Scientist: One arginine on a strand of this target meets both antibody chains at once. The target is a TRAM domain-containing protein from Verrucomicrobiales, possibly just one domain of it, and the binder is an antibody Fv, numbered sequentially along each chain.

Target: MMEIADRIETVAVIRRVLSPRTCHAVLPNGKEVFGTIGKRQPDFPLHEGASVRIRMHVADFSYGEMLEAA

Starting design: VH: EVQLVQSGAEVKKPGESLKISCKGSGYTFTNHHIGWVRQMPGKGLEWMGIIDPYISATRYSPSFQGQVTISADKSITTAYLQWSSLKASDTAMYYCARQRRERFVPVLDLWGQGTLVTVSS VL: DIVMTQTPLSSPVTLGQPASISCRSSQSLTDDYGDKFLSWLQQRPGQPPRLLIYEASDRDSGVPDRFSGSGAGTDFTLKISRVEAEDVGVYYCMQSYQSPYTFGGGTKVEIK

A model of the two together, with the target as the first chain:
Amino acid sequence: MMEIADRIETVAVIRRVLSPRTCHAVLPNGKEVFGTIGKRQPDFPLHEGASVRIRMHVADFSYGEMLEAA
Amino acid sequence: EVQLVQSGAEVKKPGESLKISCKGSGYTFTNHHIGWVRQMPGKGLEWMGIIDPYISATRYSPSFQGQVTISADKSITTAYLQWSSLKASDTAMYYCARQRRERFVPVLDLWGQGTLVTVSS
Amino acid sequence: DIVMTQTPLSSPVTLGQPASISCRSSQSLTDDYGDKFLSWLQQRPGQPPRLLIYEASDRDSGVPDRFSGSGAGTDFTLKISRVEAEDVGVYYCMQSYQSPYTFGGGTKVEIK
């Protein structure tokens, strides 16, 4: 994963799609977080139940950006 | 029209409770977060906290933790800010603002008109 | 908390002349992915704040192109190429790199 201590990429499972660009997802520890499509993957499809690679906000692990399908 | 409409101005005495409201319209309320910002008379802006209205998850600035309660009722697309016991130092303008969540970088892209709260003996 | 320092405190300008506002943060607002957690707000007299610029340089919808933002790391600038009467107000930078989100102290732009 990422080597920088205050930056985390992980795999999450999409729990609920809120819009074409937003969702709630569940981290490996069971925490529910807010997920969004970033500018790096503007057409990334959101599907309930899908595993995705997500980067978490550096100082706020309550939300993240979808990076790619996992 | 996409807007946030806040409840009207309040004049209160120290020790009284208060709950002010912020109603969103023209957009899907649960796709974004709602933040609250204080502006004391003649002063700048202070971020108080935020709520995810779908799951009712809140985060407070440490300066406001335990001082106010942020809540939401998604069925009527409304967020709230409340005090159990007002102080004179709570006299300020209070804004609600939508935290745009369709992009990773947080930004307050839509603002309510403000609610003036005056607390005096 | 990230401290945001704005300069100048007041910027009196002649109509049609440029204005430049500086915002300096106590730590970098650019992350390892290159995202910039800096926005600019305008507050006209008697009005709520309004988003002008997000991600340091991107104008929000409906914001005139005389407004431009630039910068990275700890140093950011908002420029108004030709100040108009409607541009009078207080301008704030805001960081959203970490909670609590914090604002600069504001810069008052006024016509002299």

Colleague: That is the target's Arg55, which sits against heavy-chain Phe104 and light-chain Asp31, Tyr33 and Asp35. None of these antibodies has been made or assayed, so structures and outcomes alike are predictions.

Scientist: What does heavy-chain Y54I+E102P do?

Colleague: It brings a large predicted loss. In CDR-H2, Tyr54 hydrogen-bonds to the target's Arg16 and rests against its Leu18 and His24. In CDR-H3, the Glu102 backbone bonds to target Arg21. Isoleucine lacks the ring and hydroxyl, and proline constrains the backbone, so either could be responsible. The mutant has no reliable pose.

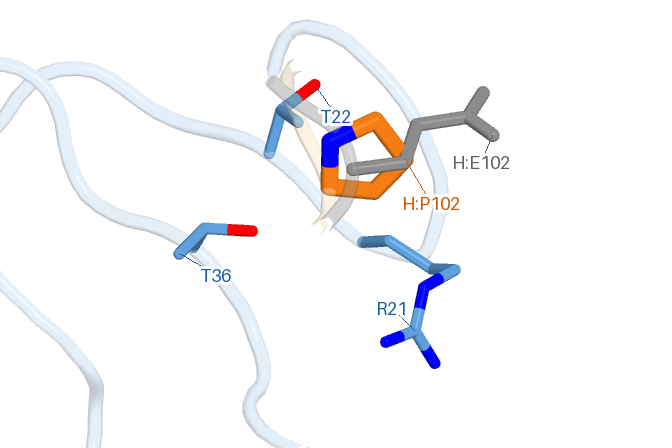
Heavy-chain E102P is overlaid on the earlier pose near target Arg21, Thr22 and Thr36, with the old side chain gray, the new one orange and target residues blue. In every panel, a dashed line is a polar contact in that particular model; the discussion ignores those that don't recur across predictions.

Scientist: And heavy-chain F104R?

Colleague: The calculation strongly disfavors it. This CDR-H3 ring lies across the target's strands, touching Thr36, Arg55 through His57, and Tyr63 through Glu65. Arginine yields no dependable placement, probably because it replaces a flat, nonpolar surface with a positive charge beside target Arg55.

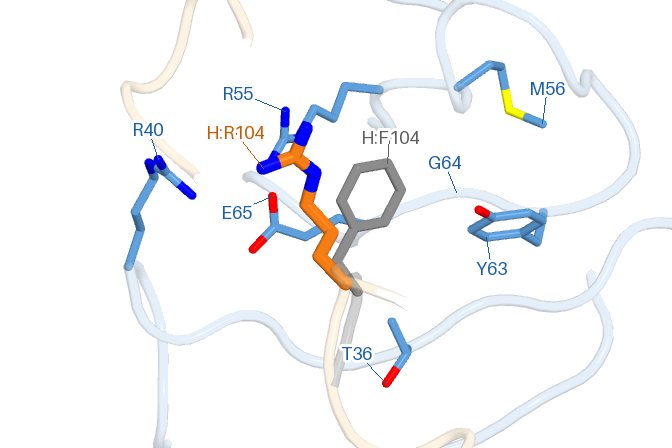
Heavy-chain F104R is overlaid on the earlier pose near target Arg55, Tyr63 and Glu65.

Scientist: How about light-chain D35E?

Colleague: It ranks lower. Asp35 in CDR-L1 forms salt bridges with the target's Lys39, Arg40 and Arg55, close to its negative Glu65. Glutamate keeps the charge, but its extra length may fit that cluster poorly. Its own contacts are uncertain.

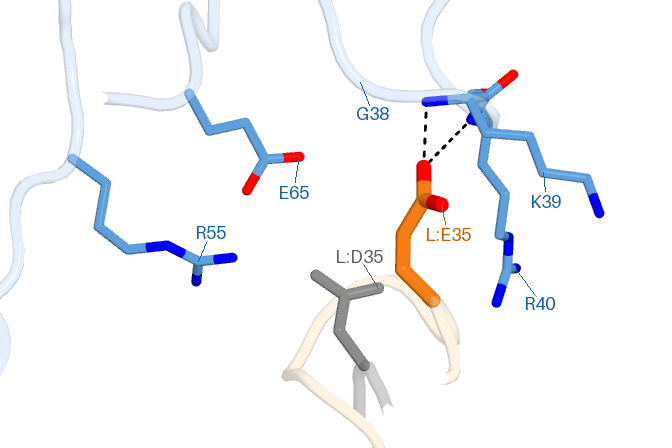
Light-chain D35E is shown with target Lys39, Arg40, Arg55 and Glu65.

Scientist: What comes of heavy-chain A57N+E102D?

Colleague: A predicted gain, and this becomes the working design. Position 57 in CDR-H2 has no stable contact before or after. Asp102 gives up the backbone bond to target Arg21 and only grazes that residue, Thr36 and Ile37, while light-chain Tyr97 leaves target Val58. These contacts don't explain the gain, and this mutant cannot separate the changes.

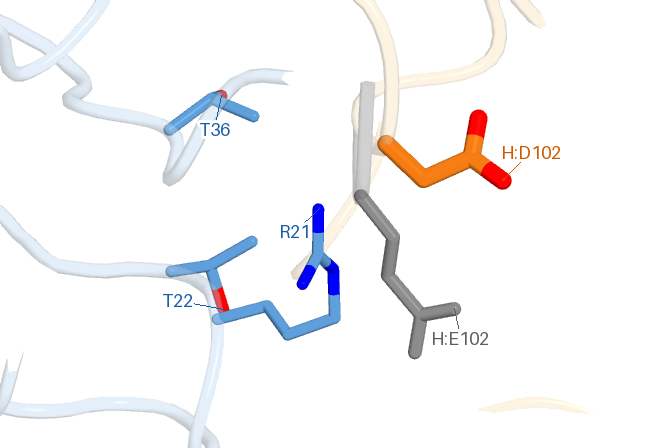
Heavy-chain E102D is shown with target Arg21, Thr22 and Thr36.

Scientist: What about heavy-chain N31D + light-chain Y33D?

Colleague: By the model, that is less likely to bind. Heavy-chain position 31, in CDR-H1, goes from glancing contacts to a salt bridge with target Arg16, and light-chain Asp33 bridges to target Arg21. But the pose differs, and the tyrosine's packing against target Arg7 and Arg55 is gone, along with its bond to Glu9. The new charge pairs may not repay that loss.

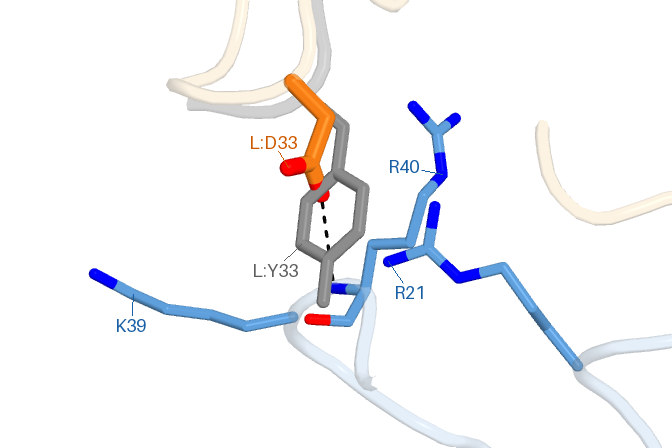
Light-chain Y33D is shown near target Arg21, Lys39 and Arg40, with the old binder overlaid on the new pose.

Scientist: And light-chain Q98S?

Colleague: It ranks higher and is kept. Gln98 in CDR-L3 only brushes target Ala59, whereas serine hydrogen-bonds to the target's loop residue Asp6. The pose shifts: heavy-chain His33 gains bonds to target Asp60 and Ser62, while heavy-chain Tyr54 loses its packing. The benefit may come from this resettling as well as the small hydroxyl side chain.

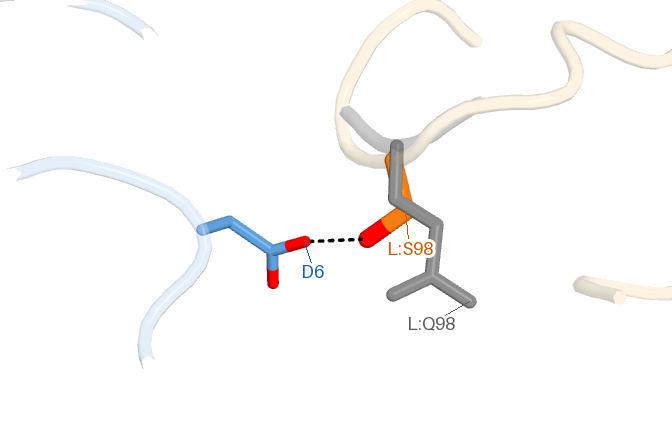
Light-chain Q98S is shown beside target Asp6, with the old binder overlaid on the new pose.

Scientist: What if heavy-chain D102E restores the glutamate?

Colleague: The calculation disfavors it. In place of aspartate's faint contacts, the backbone bond to target Arg21 returns, but light-chain Ser98 loses its bond to target Asp6. The shorter acid seems to suit the overall fit, which suggests it contributed to the earlier paired gain.

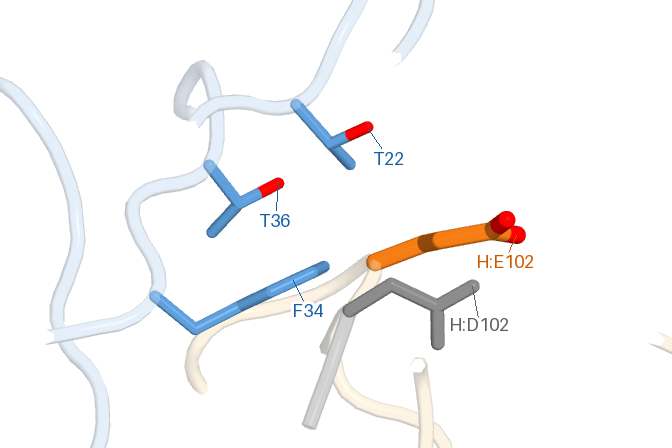
Heavy-chain D102E is shown with target Thr22, Phe34 and Thr36.

Scientist: How does heavy-chain R59K+F104R fare?

Colleague: It ranks far lower, with no trustworthy pose. Arg59 in CDR-H2 bonds to the backbone of target Ala59 and pairs with target Asp60, an arrangement lysine may not reproduce. However, losing the Phe104 ring is heavily penalized alone in the starting design, so the lysine's share is unknown.

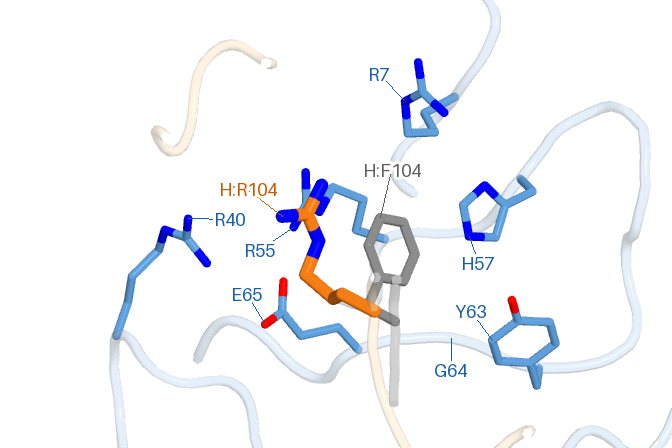
Heavy-chain F104R is overlaid on the earlier pose near target Arg7, Arg55, His57 and Glu65.

Scientist: And heavy-chain Y54A+Q99N?

Colleague: That is a large predicted loss. Tyr54 now hydrogen-bonds to target Glu32, while alanine scarcely reaches target His24. Gln99 in CDR-H3 lightly touches target Asp60 and Tyr63, and asparagine holds no steady contact. The pose moves and heavy-chain His33 loses its bonds, so either shortening may unsettle the fit.

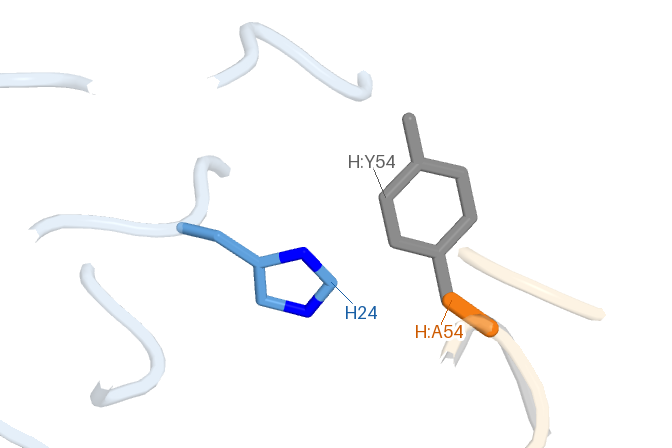
Heavy-chain Y54A is shown near target His24, with the old binder overlaid on the new pose.

Scientist: What does heavy-chain H33N give?

Colleague: It is favored by the calculation and joins the working design. In CDR-H1, histidine bonds to target Asp60 and Ser62. Asparagine keeps the Asp60 bond, and heavy-chain Arg101 picks up Ser62. A compact amide may leave its neighbors more room around this target loop.

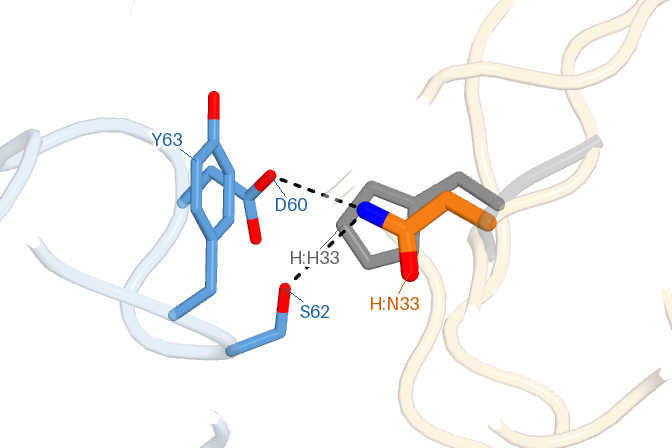
Heavy-chain H33N is shown with target Asp60, Ser62 and Tyr63.

Scientist: And light-chain D31E?

Colleague: By the model, it is much less likely to bind. This CDR-L1 acid keeps its salt bridge to target Arg55 and adds packing against target Arg7. Yet heavy-chain Phe104 loses its backbone bond to target His57, and heavy-chain Asp52 and Arg101 lose contacts with target Ser62. The added length apparently disturbs other parts of the interface, despite new bonds from light-chain Tyr97.

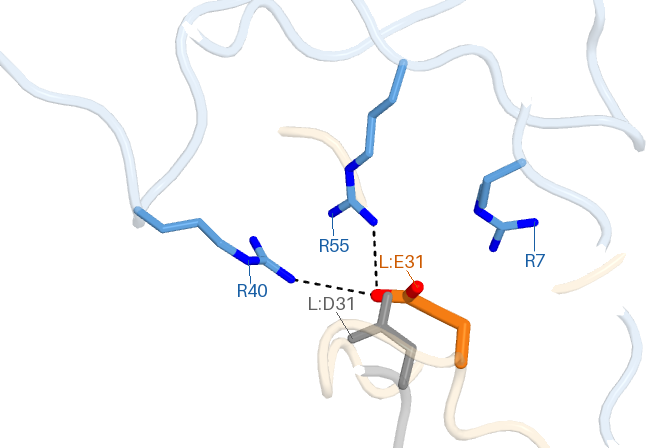
Light-chain D31E is shown with target Arg7, Arg40 and Arg55.

Scientist: Where does heavy-chain R100W+D102E land?

Colleague: Far lower in the ranking. Arg100 in CDR-H3 skims target Tyr63, and tryptophan finds no lasting contact. Glu102 reaches target Arg21 and Thr22, but the pose shifts and heavy-chain Asn33 and Gln99 lose their bonds to target Asp60. Loosening that loop may account for the drop.

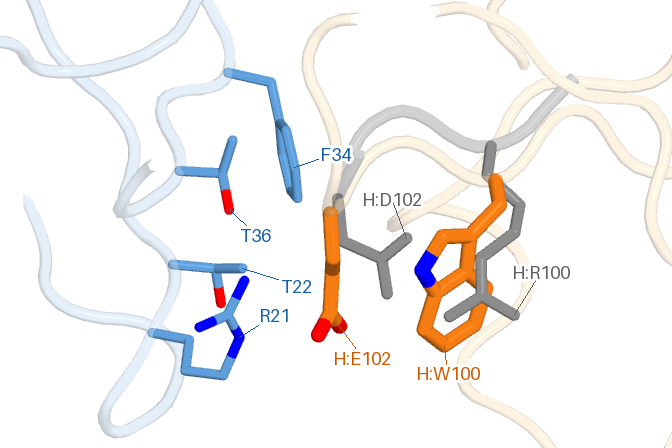
Heavy-chain R100W+D102E is shown with target Arg21, Thr22, Phe34 and Thr36.

Scientist: What about heavy-chain F104E?

Colleague: It is strongly disfavored, and no convincing pose emerges. An acid might seem to suit the nearby target Arg7 and Arg55, but target Glu65 is there too. With both charges penalized at this position, the ring's broad packing is probably what matters.

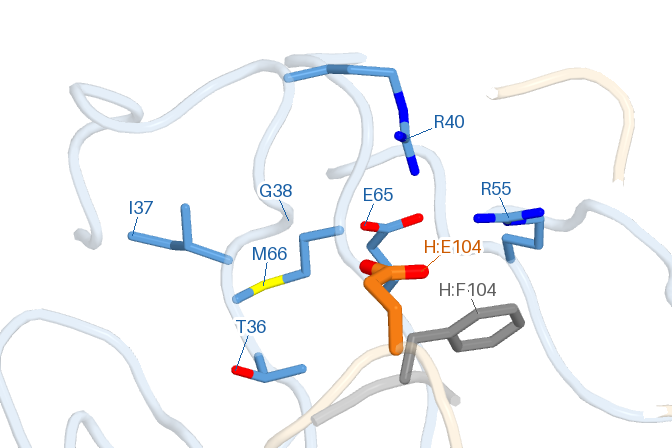
Heavy-chain F104E is overlaid on the earlier pose near target Arg40, Arg55 and Glu65.

Scientist: And light-chain E55R+S98G?

Colleague: The predicted loss is large, with the pose unresolved. Glu55 in CDR-L2 pairs with target Lys39, which arginine would be expected to repel. Glycine removes the serine hydroxyl beside target Asp6. Either change, or both, could be at fault.

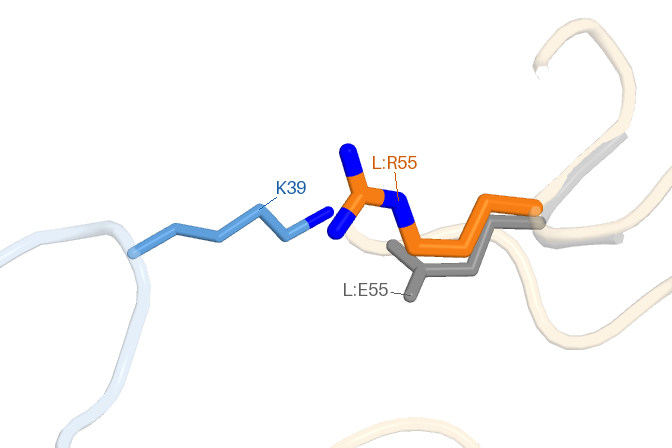
Light-chain E55R is overlaid on the earlier pose beside target Lys39.

Scientist: How does light-chain Y97F compare?

Colleague: It ranks about the same, so tyrosine stays. Both rings, in CDR-L3, lie against target Asp6 and Arg7, and the backbone bond to Arg7 persists. The hydroxyl appears dispensable.

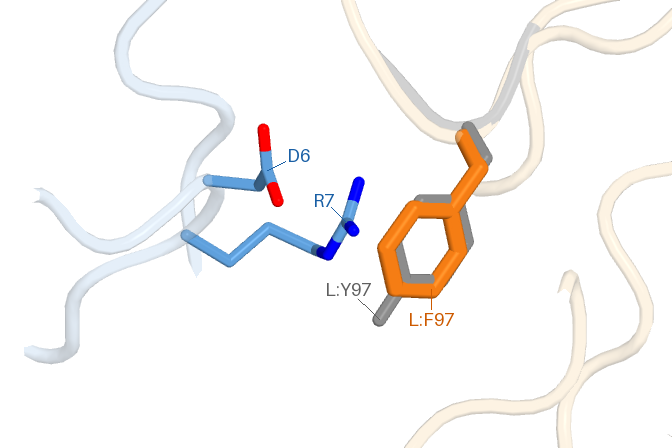
Light-chain Y97F is shown with target Asp6 and Arg7.

Scientist: What happens with heavy-chain V105L?

Colleague: The model makes it far less likely to bind. Val105 in CDR-H3 has no regular target contact. Leucine gains a backbone bond to target Tyr63, but the pose shifts, breaking the bonds from heavy-chain Asn33 to target Asp60 and heavy-chain Asp102 to target Thr36. Valine may help shape the antibody loop.

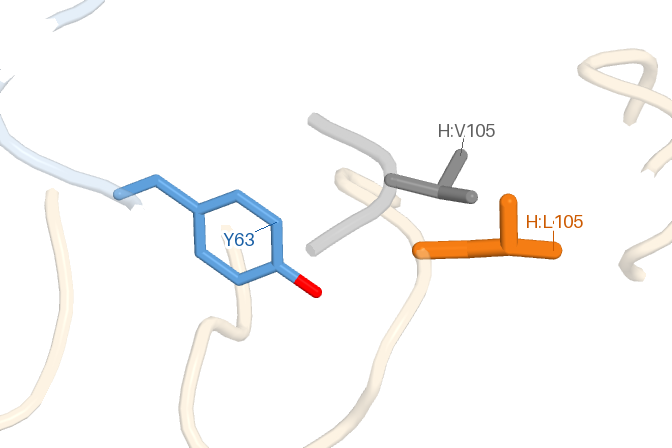
Heavy-chain V105L is shown beside target Tyr63.

Scientist: And heavy-chain R100W alone?

Colleague: It gives a large predicted loss even without D102E. The faint touch on target Tyr63 disappears, as do the bonds from heavy-chain Phe104 to target His57 and light-chain Ser98 to target Asp6, though light-chain Asp31 gains a bridge to target Arg7. The effect looks indirect, perhaps through the bulky ring distorting CDR-H3.

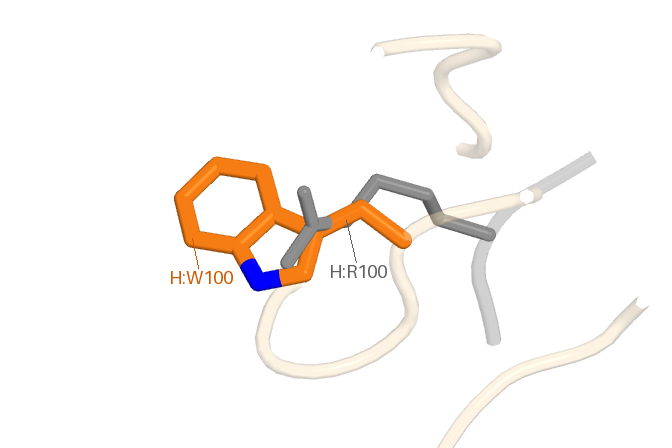
Heavy-chain R100W is shown with no target residue close enough to draw.

Scientist: Which design comes out best overall?

Colleague: The one carrying heavy-chain H33N+A57N+E102D and light-chain Q98S. It ranks far higher than the start, and its interface is confidently predicted.

Final design: VH: EVQLVQSGAEVKKPGESLKISCKGSGYTFTNHNIGWVRQMPGKGLEWMGIIDPYISNTRYSPSFQGQVTISADKSITTAYLQWSSLKASDTAMYYCARQRRDRFVPVLDLWGQGTLVTVSS VL: DIVMTQTPLSSPVTLGQPASISCRSSQSLTDDYGDKFLSWLQQRPGQPPRLLIYEASDRDSGVPDRFSGSGAGTDFTLKISRVEAEDVGVYYCMQSYSSPYTFGGGTKVEIK

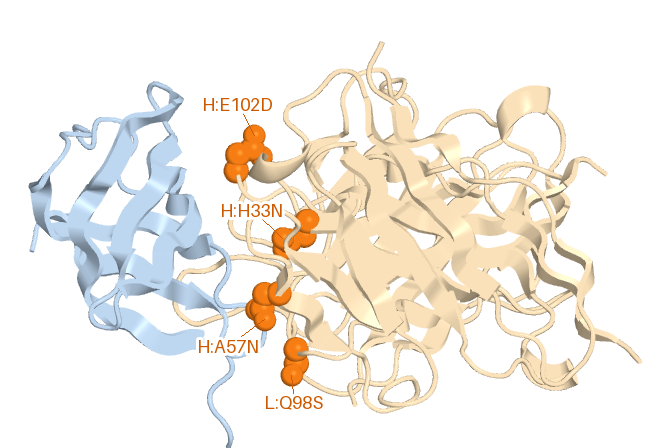
The whole final complex shows the target in pale blue and the binder in pale orange, with side chains that differ from the start as orange spheres.

Scientist: So what does this target want from a binder?

Colleague: The predictions favor an aromatic ring at heavy-chain 104, lying across the target's strands by Arg55 and His57. Around the target's Lys39, Arg40 and Arg55, they favor acids, with aspartate over glutamate at light-chain 31 and 35. They also favor small hydrogen-bonding partners for the target's loop aspartates: heavy-chain Asn33 for Asp60 and light-chain Ser98 for Asp6. Aspartate is preferred at heavy-chain 102, and tyrosine or phenylalanine serves at light-chain 97. Light-chain Tyr33 and Glu55 and heavy-chain Tyr54 and Gln99 look worth keeping, though that evidence comes only from paired changes.

The predictions argue against a charge at heavy-chain 104, longer acids at light-chain 31 and 35, and added bulk at heavy-chain Arg100 or Val105, even though those two hardly meet the target.